# Editing a minibinder against a DUF1311 domain-containing protein

The target was a DUF1311 domain-containing protein from Verrucomicrobiaceae.

Target sequence: MKLPSMLFLLAFAPLTVHAQSNAEMKEEAGSILDKSDQAMNKAYQQLLSILNDEGKKRLRETQRAWLAYRDAQAGFDSHHMAGGTGEGLERLGSLNMLTGERTKRLQEDYKRFKEFQ

Starting binder: DDDDVEDDDELLAKLEKLIAALEEALEEAKKNGDGKETFRIRRIMYWFIVLYIFVAESLDDDQ

A model of the two together, with the target as the first chain:
Amino acid sequence: MKLPSMLFLLAFAPLTVHAQSNAEMKEEAGSILDKSDQAMNKAYQQLLSILNDEGKKRLRETQRAWLAYRDAQAGFDSHHMAGGTGEGLERLGSLNMLTGERTKRLQEDYKRFKEFQ
Amino acid sequence: DDDDVEDDDELLAKLEKLIAALEEALEEAKKNGDGKETFRIRRIMYWFIVLYIFVAESLDDDQ
């Protein structure tokens, strides 16, 4: 049923010449960020689950600091578009990429601490 | 396992939809001769294309 593979989607994409408004694109990017956040939270909880009390405390500290960093960095990554129509989309793109990078780091930490214990 | 495949397909489909919309916006900016907007859209597309690749590679590490 999902006949167009990803490769064929370009050939059979909807013929809507003006497919999405800026608001619709932001909604989609936000939905993508929700999924990126879910993946990060899963990796975070998995790592948290194998740490002792001190490790949990320290991990929570790193996550709080990282969330503040993510917001600041995404603001910086999009600052030259301030007041423009694409500011929100570039910010969401940056947030998504940073969140993916954090997820990978949390997964790598899980492997390291799993082996240590 | 099946749940991971459906979530992956949905995320990749959302990204393809967004990238296609950005391509339309890029073409409009080029028609208007708006070099500043063209540059901005390419940067936005870069973020989501790289994310697309990252998601696809992460799915090959299914756990």

Every structure and binding outcome described here was computed by a prediction model, and none was measured.

## Step 1: D9G, L15Y, R43K and F48N

With D9G, L15Y, R43K and F48N together, the binder ranked lower than the starting design and could not be placed reliably on the target. In the binder's first helix, D9 had made no lasting contact, while L15 had rested on target I32. In its second helix, F48 had covered target A29 and G93, and R43 had touched H80, hydrogen-bonded to the D77 backbone and formed a salt bridge with E90. Asparagine offers less nonpolar surface than phenylalanine, and lysine fewer hydrogen-bonding options than arginine, but no single edit could be blamed.

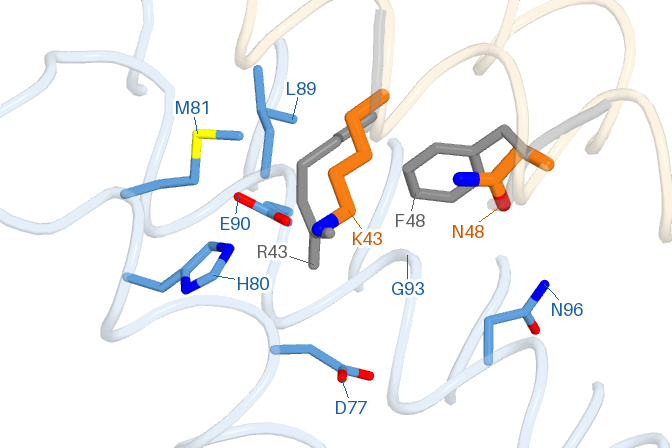
R43K and F48N near target D77, E90 and G93, with old side chains in gray, new ones in orange and target residues in blue. Dashes in these pictures mark polar contacts in a single prediction; the text counts only contacts that most of the models share.

## Step 2: L15F

L15F alone was a predicted loss, so the starting design remained the current lead. Leucine had packed against target I32, whereas the phenylalanine variant had no dependable binding mode. A rigid aromatic ring may be too bulky here, which would also fit the tyrosine in step 1.

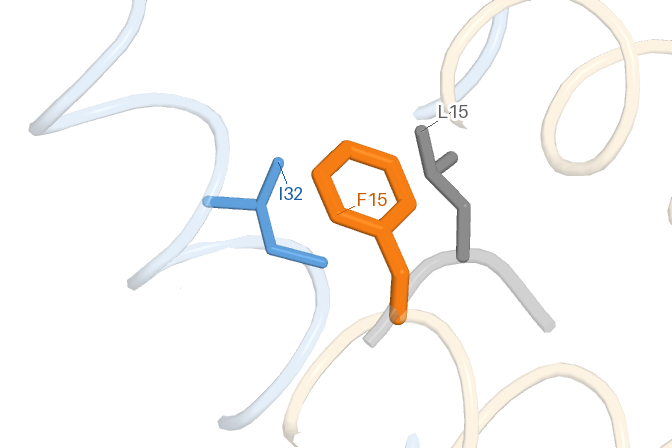
L15F beside target I32.

## Step 3: L18F, E37L, R43K and F54A

The combination of L18F, E37L, R43K and F54A underperformed in silico and was dropped. Binder L18 had lain against target M25 and A29, E37 had only grazed T85, and F54 had covered G100 and K104. Crowding at position 18, lost surface at 54 or disruption of the polar contacts of R43 could each have contributed, but the model's placement was too uncertain to tell.

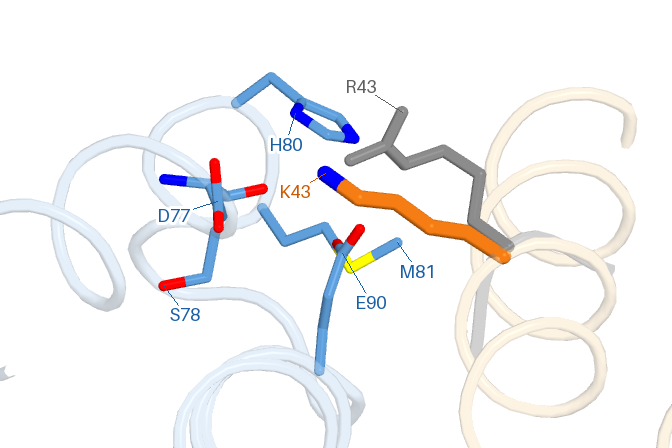
R43K near target D77, H80 and E90, with the variant laid onto the earlier design's pose.

## Step 4: R43P

R43P made the binder less likely to bind, by the model, and was discarded. No trustworthy complex emerged. Proline cannot reproduce arginine's salt bridge to target E90 or its hydrogen bond to the D77 backbone. It also tends to break helices, so the loss may reflect damage to the fold as well as to the interface.

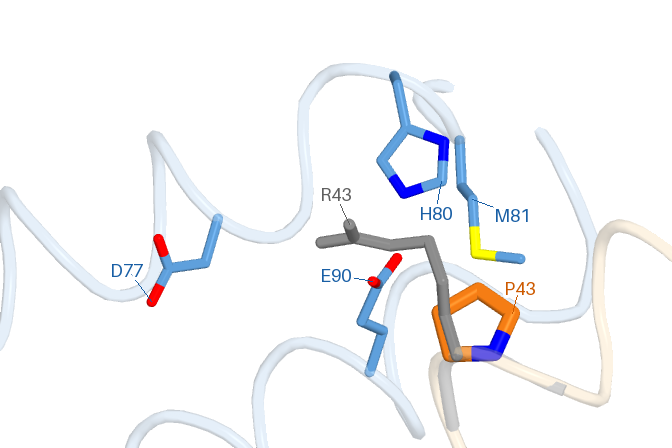
R43P near target D77, H80 and E90.

## Step 5: D7F

D7F produced a large predicted gain and became the current lead. The aspartate, in the binder's N-terminal loop, had held no stable contact, but the phenylalanine settled against target A39 and T103. Both present methyl groups that a ring can cover, so the edit probably gave the loop a hydrophobic anchor. Elsewhere, binder D8 gained a salt bridge with target K35, R40 met target E90, and F48 reached target N96.

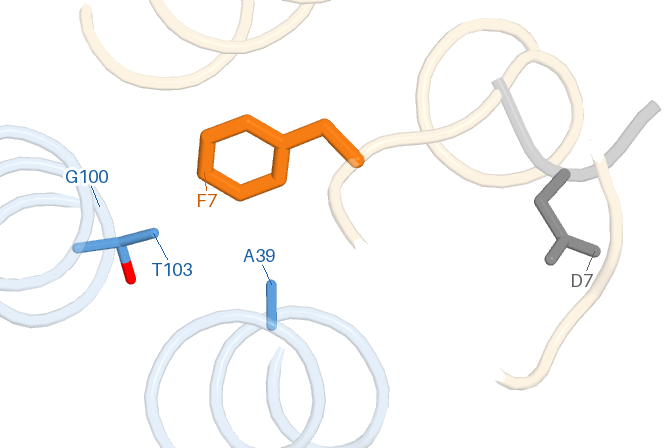
D7F near target A39, G100 and T103, with the old binder laid onto the new pose.

## Step 6: K14A, E28K, I44F and E57Y

K14A, E28K, I44F and E57Y together ranked far lower than the current lead, leaving no convincing pose. Binder K14 had formed a salt bridge with target E28, hydrogen-bonded to S31 and lain along I32 and K35. Binder E57 had paired with target K104, and I44 had touched target L89 and E90; the binder's own E28 had no regular partner. Removing the charged partners of target E28 and K104 was a plausible cost, though it could not be separated from the other changes.

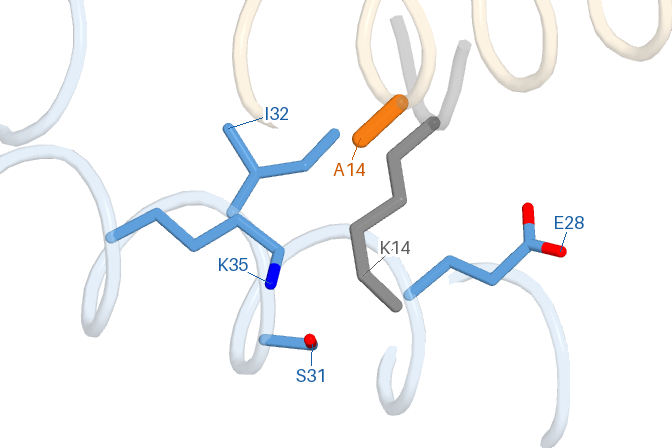
K14A beside target E28, S31, I32 and K35.

## Step 7: W47Y

The modelled interface improved with W47Y, which was carried forward. Tryptophan, in the second helix, had touched target D77, E90, G93, S94 and M97, and tyrosine kept only G93, S94 and M97. The contacts alone did not explain the gain. One possibility is that the smaller ring sat more comfortably on the flat patch that glycine and serine leave on the target helix.

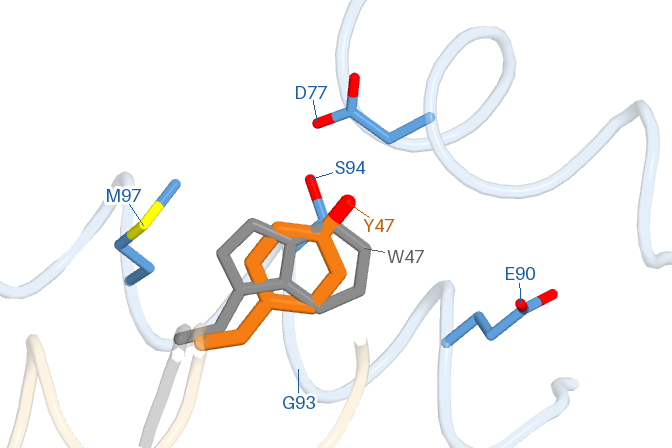
W47Y among target D77, E90, G93, S94 and M97.

## Step 8: L15V

L15V left the ranking about the same and was not adopted. Valine still met target I32, suggesting that a smaller aliphatic side chain sufficed. Binder S58 gained a hydrogen bond to target Q107 and D61 a salt bridge with target K104, while E6 lost contact with target K42, all to no clear net effect.

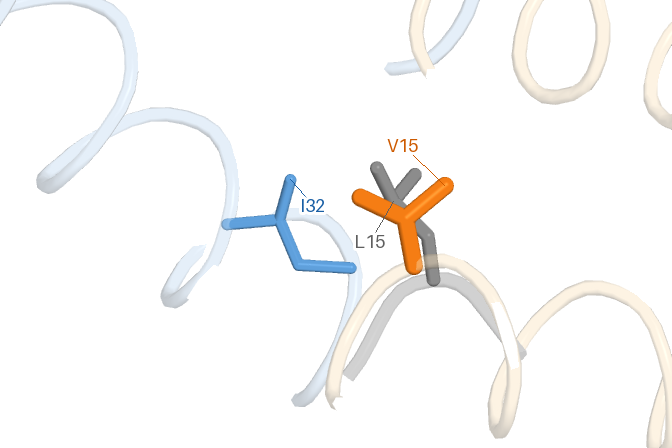
L15V beside target I32.

## Step 9: D9A

D9A brought neither a predicted gain nor a loss, and the current lead stood. Neither aspartate nor alanine engaged the target consistently, so the negative charge at this position seemed dispensable.

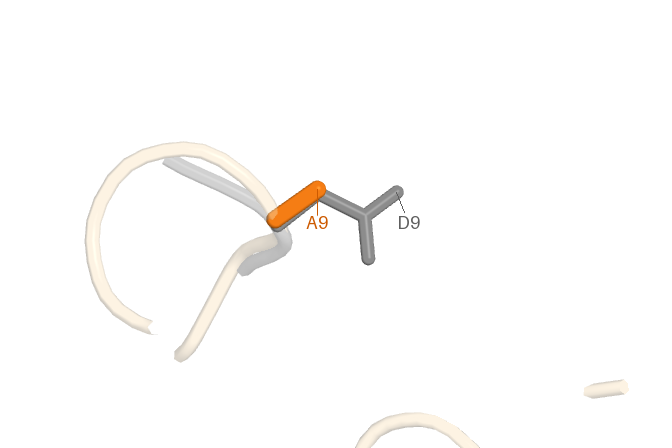
D9A, with no target residue close enough to be drawn.

## Step 10: I44T

The I44T variant performed on a par with the current lead in silico and was set aside. Threonine, branched like isoleucine but smaller and more polar, kept the contact with target L89 and gave up E90. Nearby, binder R40 reached target H80, and R43 touched target S78 and hydrogen-bonded to the H79 backbone. These additions may have offset the reduced packing.

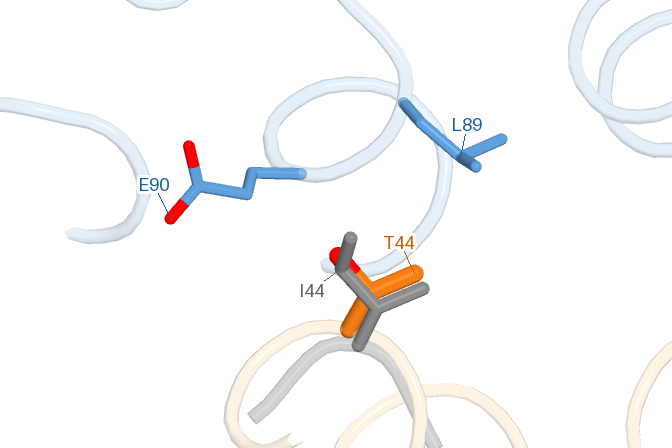
I44T beside target L89 and E90.

## Step 11: L11Y, A25S, I44H and F48R

A large predicted loss followed L11Y, A25S, I44H and F48R, and the set was rejected. Binder L11 had rested on target I32 and K35, I44 on L89 and E90, and F48 on A29, G93 and N96, while A25 had no persistent contact. The model could not dock the variant with confidence. Polar rings and a charge on a largely nonpolar face were likely unfavorable, but their individual effects remained unknown.

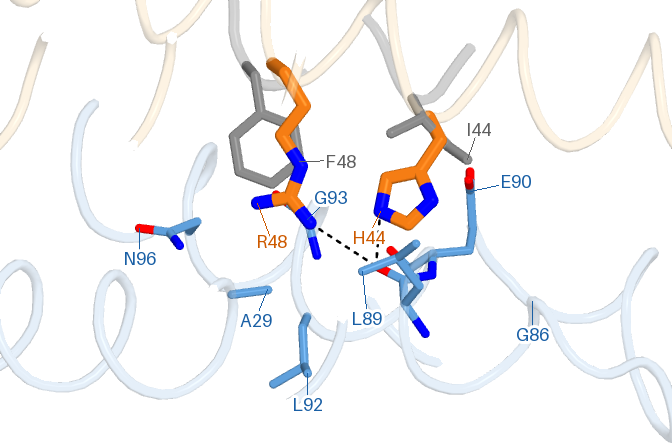
F48R and I44H near target A29, L89, E90, G93 and N96.

## Step 12: A21K, E23Q, I44T and F54I

With A21K, E23Q, I44T and F54I, the design outperformed the current lead in silico and replaced it, carrying all four edits forward. Binder K21 kept alanine's contact with target M25 but not with Q20, and position 23 stayed off the interface. I54 retained phenylalanine's packing on target G100 and E101 while releasing K104.

T44 again touched only target L89, and the contacts of binder R40 with H80 and R43 with the H79 backbone reappeared. Binder Y47 also gained a hydrogen bond to the target D77 backbone. Because I44T alone had been neutral, the gain presumably involved at least one other edit, but none could be singled out.

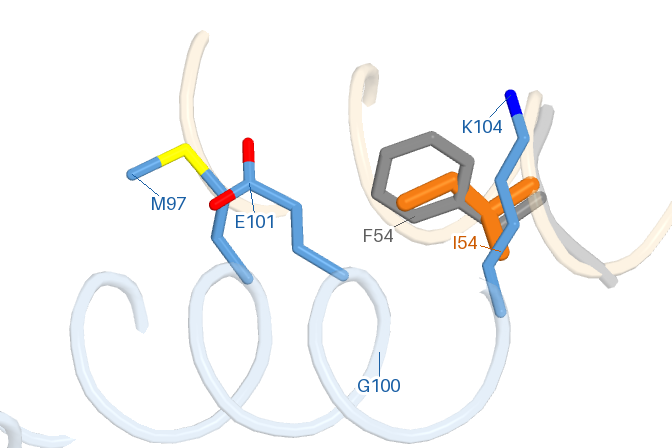
F54I near target M97, G100, E101 and K104.

## Step 13: L15I

L15I made no appreciable difference to the prediction, so leucine stayed. Isoleucine preserved the packing on target I32, which binder F48 now also reached, while binder D8 lost its salt bridge with target K35. Position 15 thus appeared to accept aliphatic side chains more readily than aromatic ones.

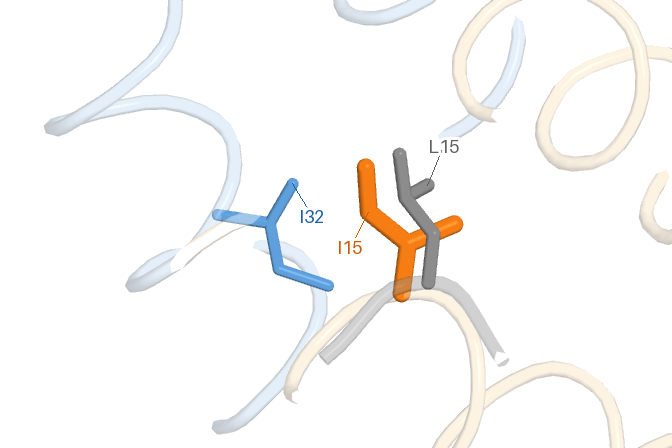
L15I beside target I32.

## Step 14: T44F

The modelled interface deteriorated with T44F, and threonine was retained. The ring added target G93 to the existing L89 contact. Binder R40 gained target M81, Y46 gained M97, and Y47 hydrogen-bonded to E90. In the first helix, however, binder L18 lost target M25 and A29, and K21 lost M25. The larger side chain may have levered that helix away, which would be consistent with the poor showing of the sets containing I44F and I44H.

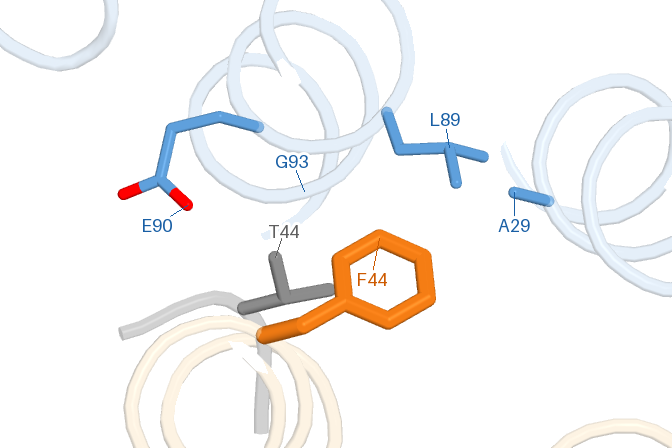
T44F near target A29, L89, E90 and G93.

## Step 15: I49T

After I49T, the binder was about as likely to bind as before, by the model, and the edit was not kept. Neither side chain at this second-helix position had a steady target partner. A backbone hydrogen bond between binder V5 and target A39 disappeared without evident cost.

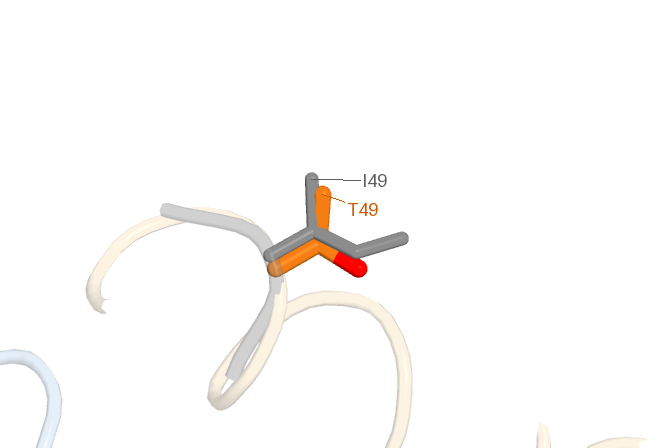
I49T, with no target residue near enough to be shown.

## Step 16: D4W

D4W ranked level with the current lead, which was unchanged. The aspartate in the N-terminal loop had only brushed target K42, whereas tryptophan spread over Q38, N41 and K42. Unlike the patch under binder F7, these residues are polar and flexible, and covering them may have offered little.

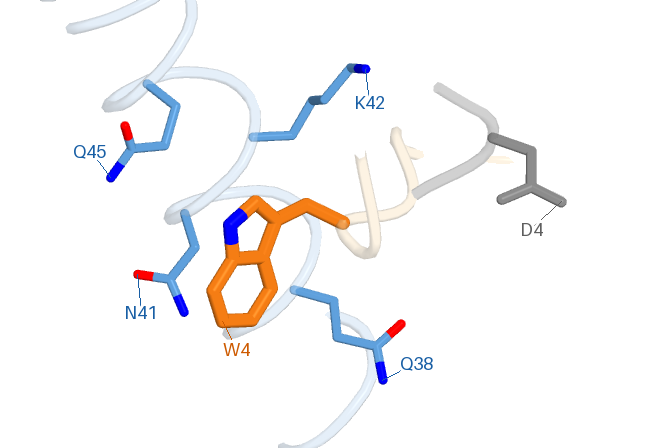
D4W near target Q38, N41 and K42, with the old binder laid onto the new pose.

## Step 17: A25E

The predicted outcome held steady with A25E, and the edit was left out. Binder A25 had been at the fringe of target M25. Glutamate packed against that methionine and hydrogen-bonded to target H18 and S21. Such peripheral bonds compete with water, which may explain the lack of benefit.

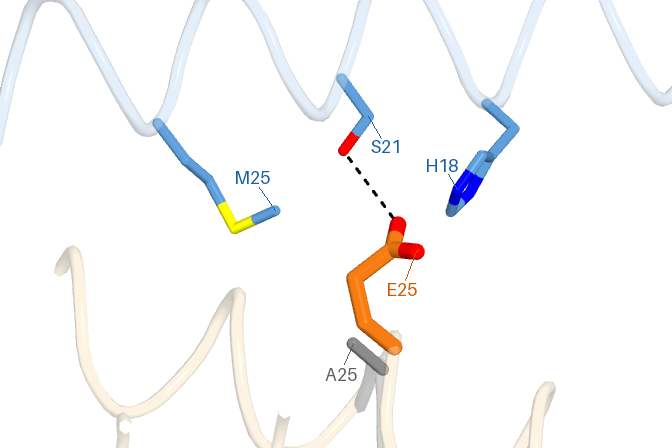
Binder edit A25E near target H18, S21 and M25.

## Step 18: E6Q

E6Q was neutral in silico and was not carried forward. Glutamate, in the N-terminal loop, had touched only target K42. Glutamine also reached A39, A43 and Q107, hydrogen-bonding to Q46 and Q107. Binder K17 gained a salt bridge with target E28, but the backbone bond between binder V5 and target A39 was lost, so the changes may have cancelled out.

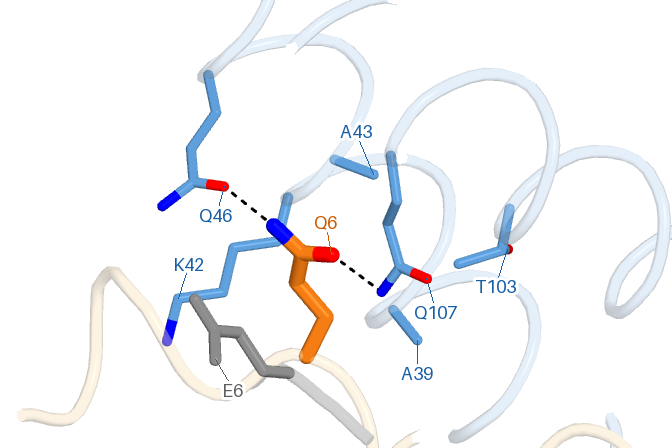
E6Q near target A39, K42, A43, Q46 and Q107.

## Step 19: E6F

E6F ranked much the same as the current lead and did not displace it. The ring extended the contact with target K42 to A43, Q46 and Q107, while binder V5 again lost its backbone bond to target A39. As with glutamine, a wider footprint brought no predicted advantage.

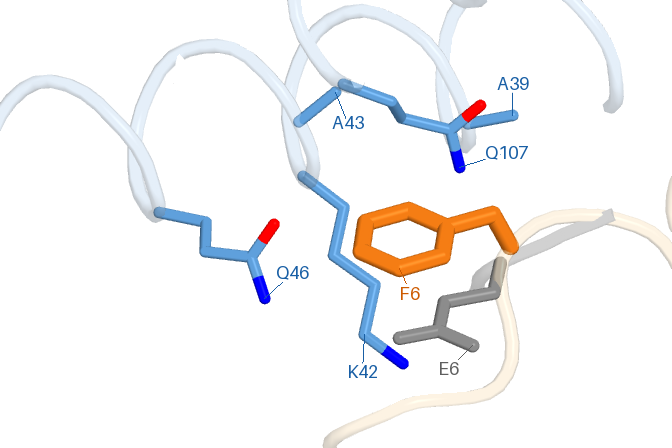
E6F near target A39, K42, A43, Q46 and Q107.

## The final design and what the target favors

The best design came from step 12 and carried D7F, A21K, E23Q, I44T, W47Y and F54I. It ranked far higher than the starting binder, and its interface was predicted with confidence.

Final binder: DDDDVEFDDELLAKLEKLIAKLQEALEEAKKNGDGKETFRIRRTMYYFIVLYIIVAESLDDDQ

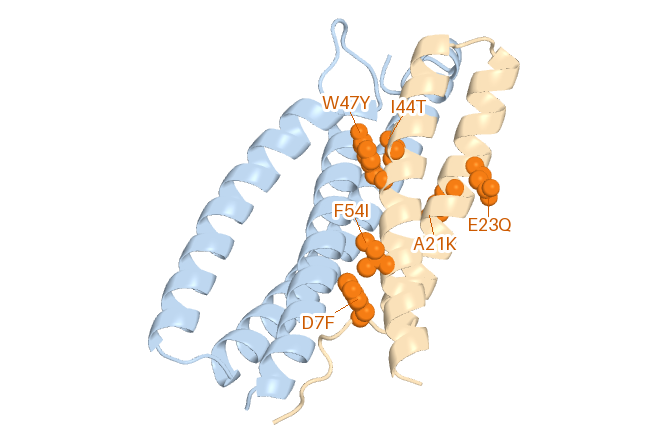
The final complex, with the target in pale blue, the binder in pale orange and side chains that differ from the start as orange spheres.

The predictions favor a hydrophobic anchor at binder position 7, where phenylalanine on target A39 and T103 gave the largest gain from a single edit. Along the first helix, they favor aliphatic packing by L11, L15, L18 and L22 on the strip formed by target M25, A29 and I32, with leucine, valine or isoleucine acceptable at 15. In the second helix, they prefer tyrosine to tryptophan at 47, over target G93, S94 and M97, and threonine or isoleucine at 44, against L89. Binder F48, V50, L51 and I54 completed this nonpolar face, though none was tested alone.

Complementary charges bordered the modelled interface: binder D8 and E10 paired with target K35, E57 with target K104, and R43 with target E90. R43 also bonded to the target backbone at D77 and H79, and binder K14 to target S31. Every variant that replaced R43 or K14 ranked lower, although only R43P was tested in isolation.

The predictions argue against aromatic rings at 15 and 44, against proline at 43 and, less certainly, against polar or charged residues at 48. Extra peripheral contacts from positions 4, 6 and 25 earned nothing, so the model appears to favor a close fit on the target's nonpolar patches over simply touching more of its surface.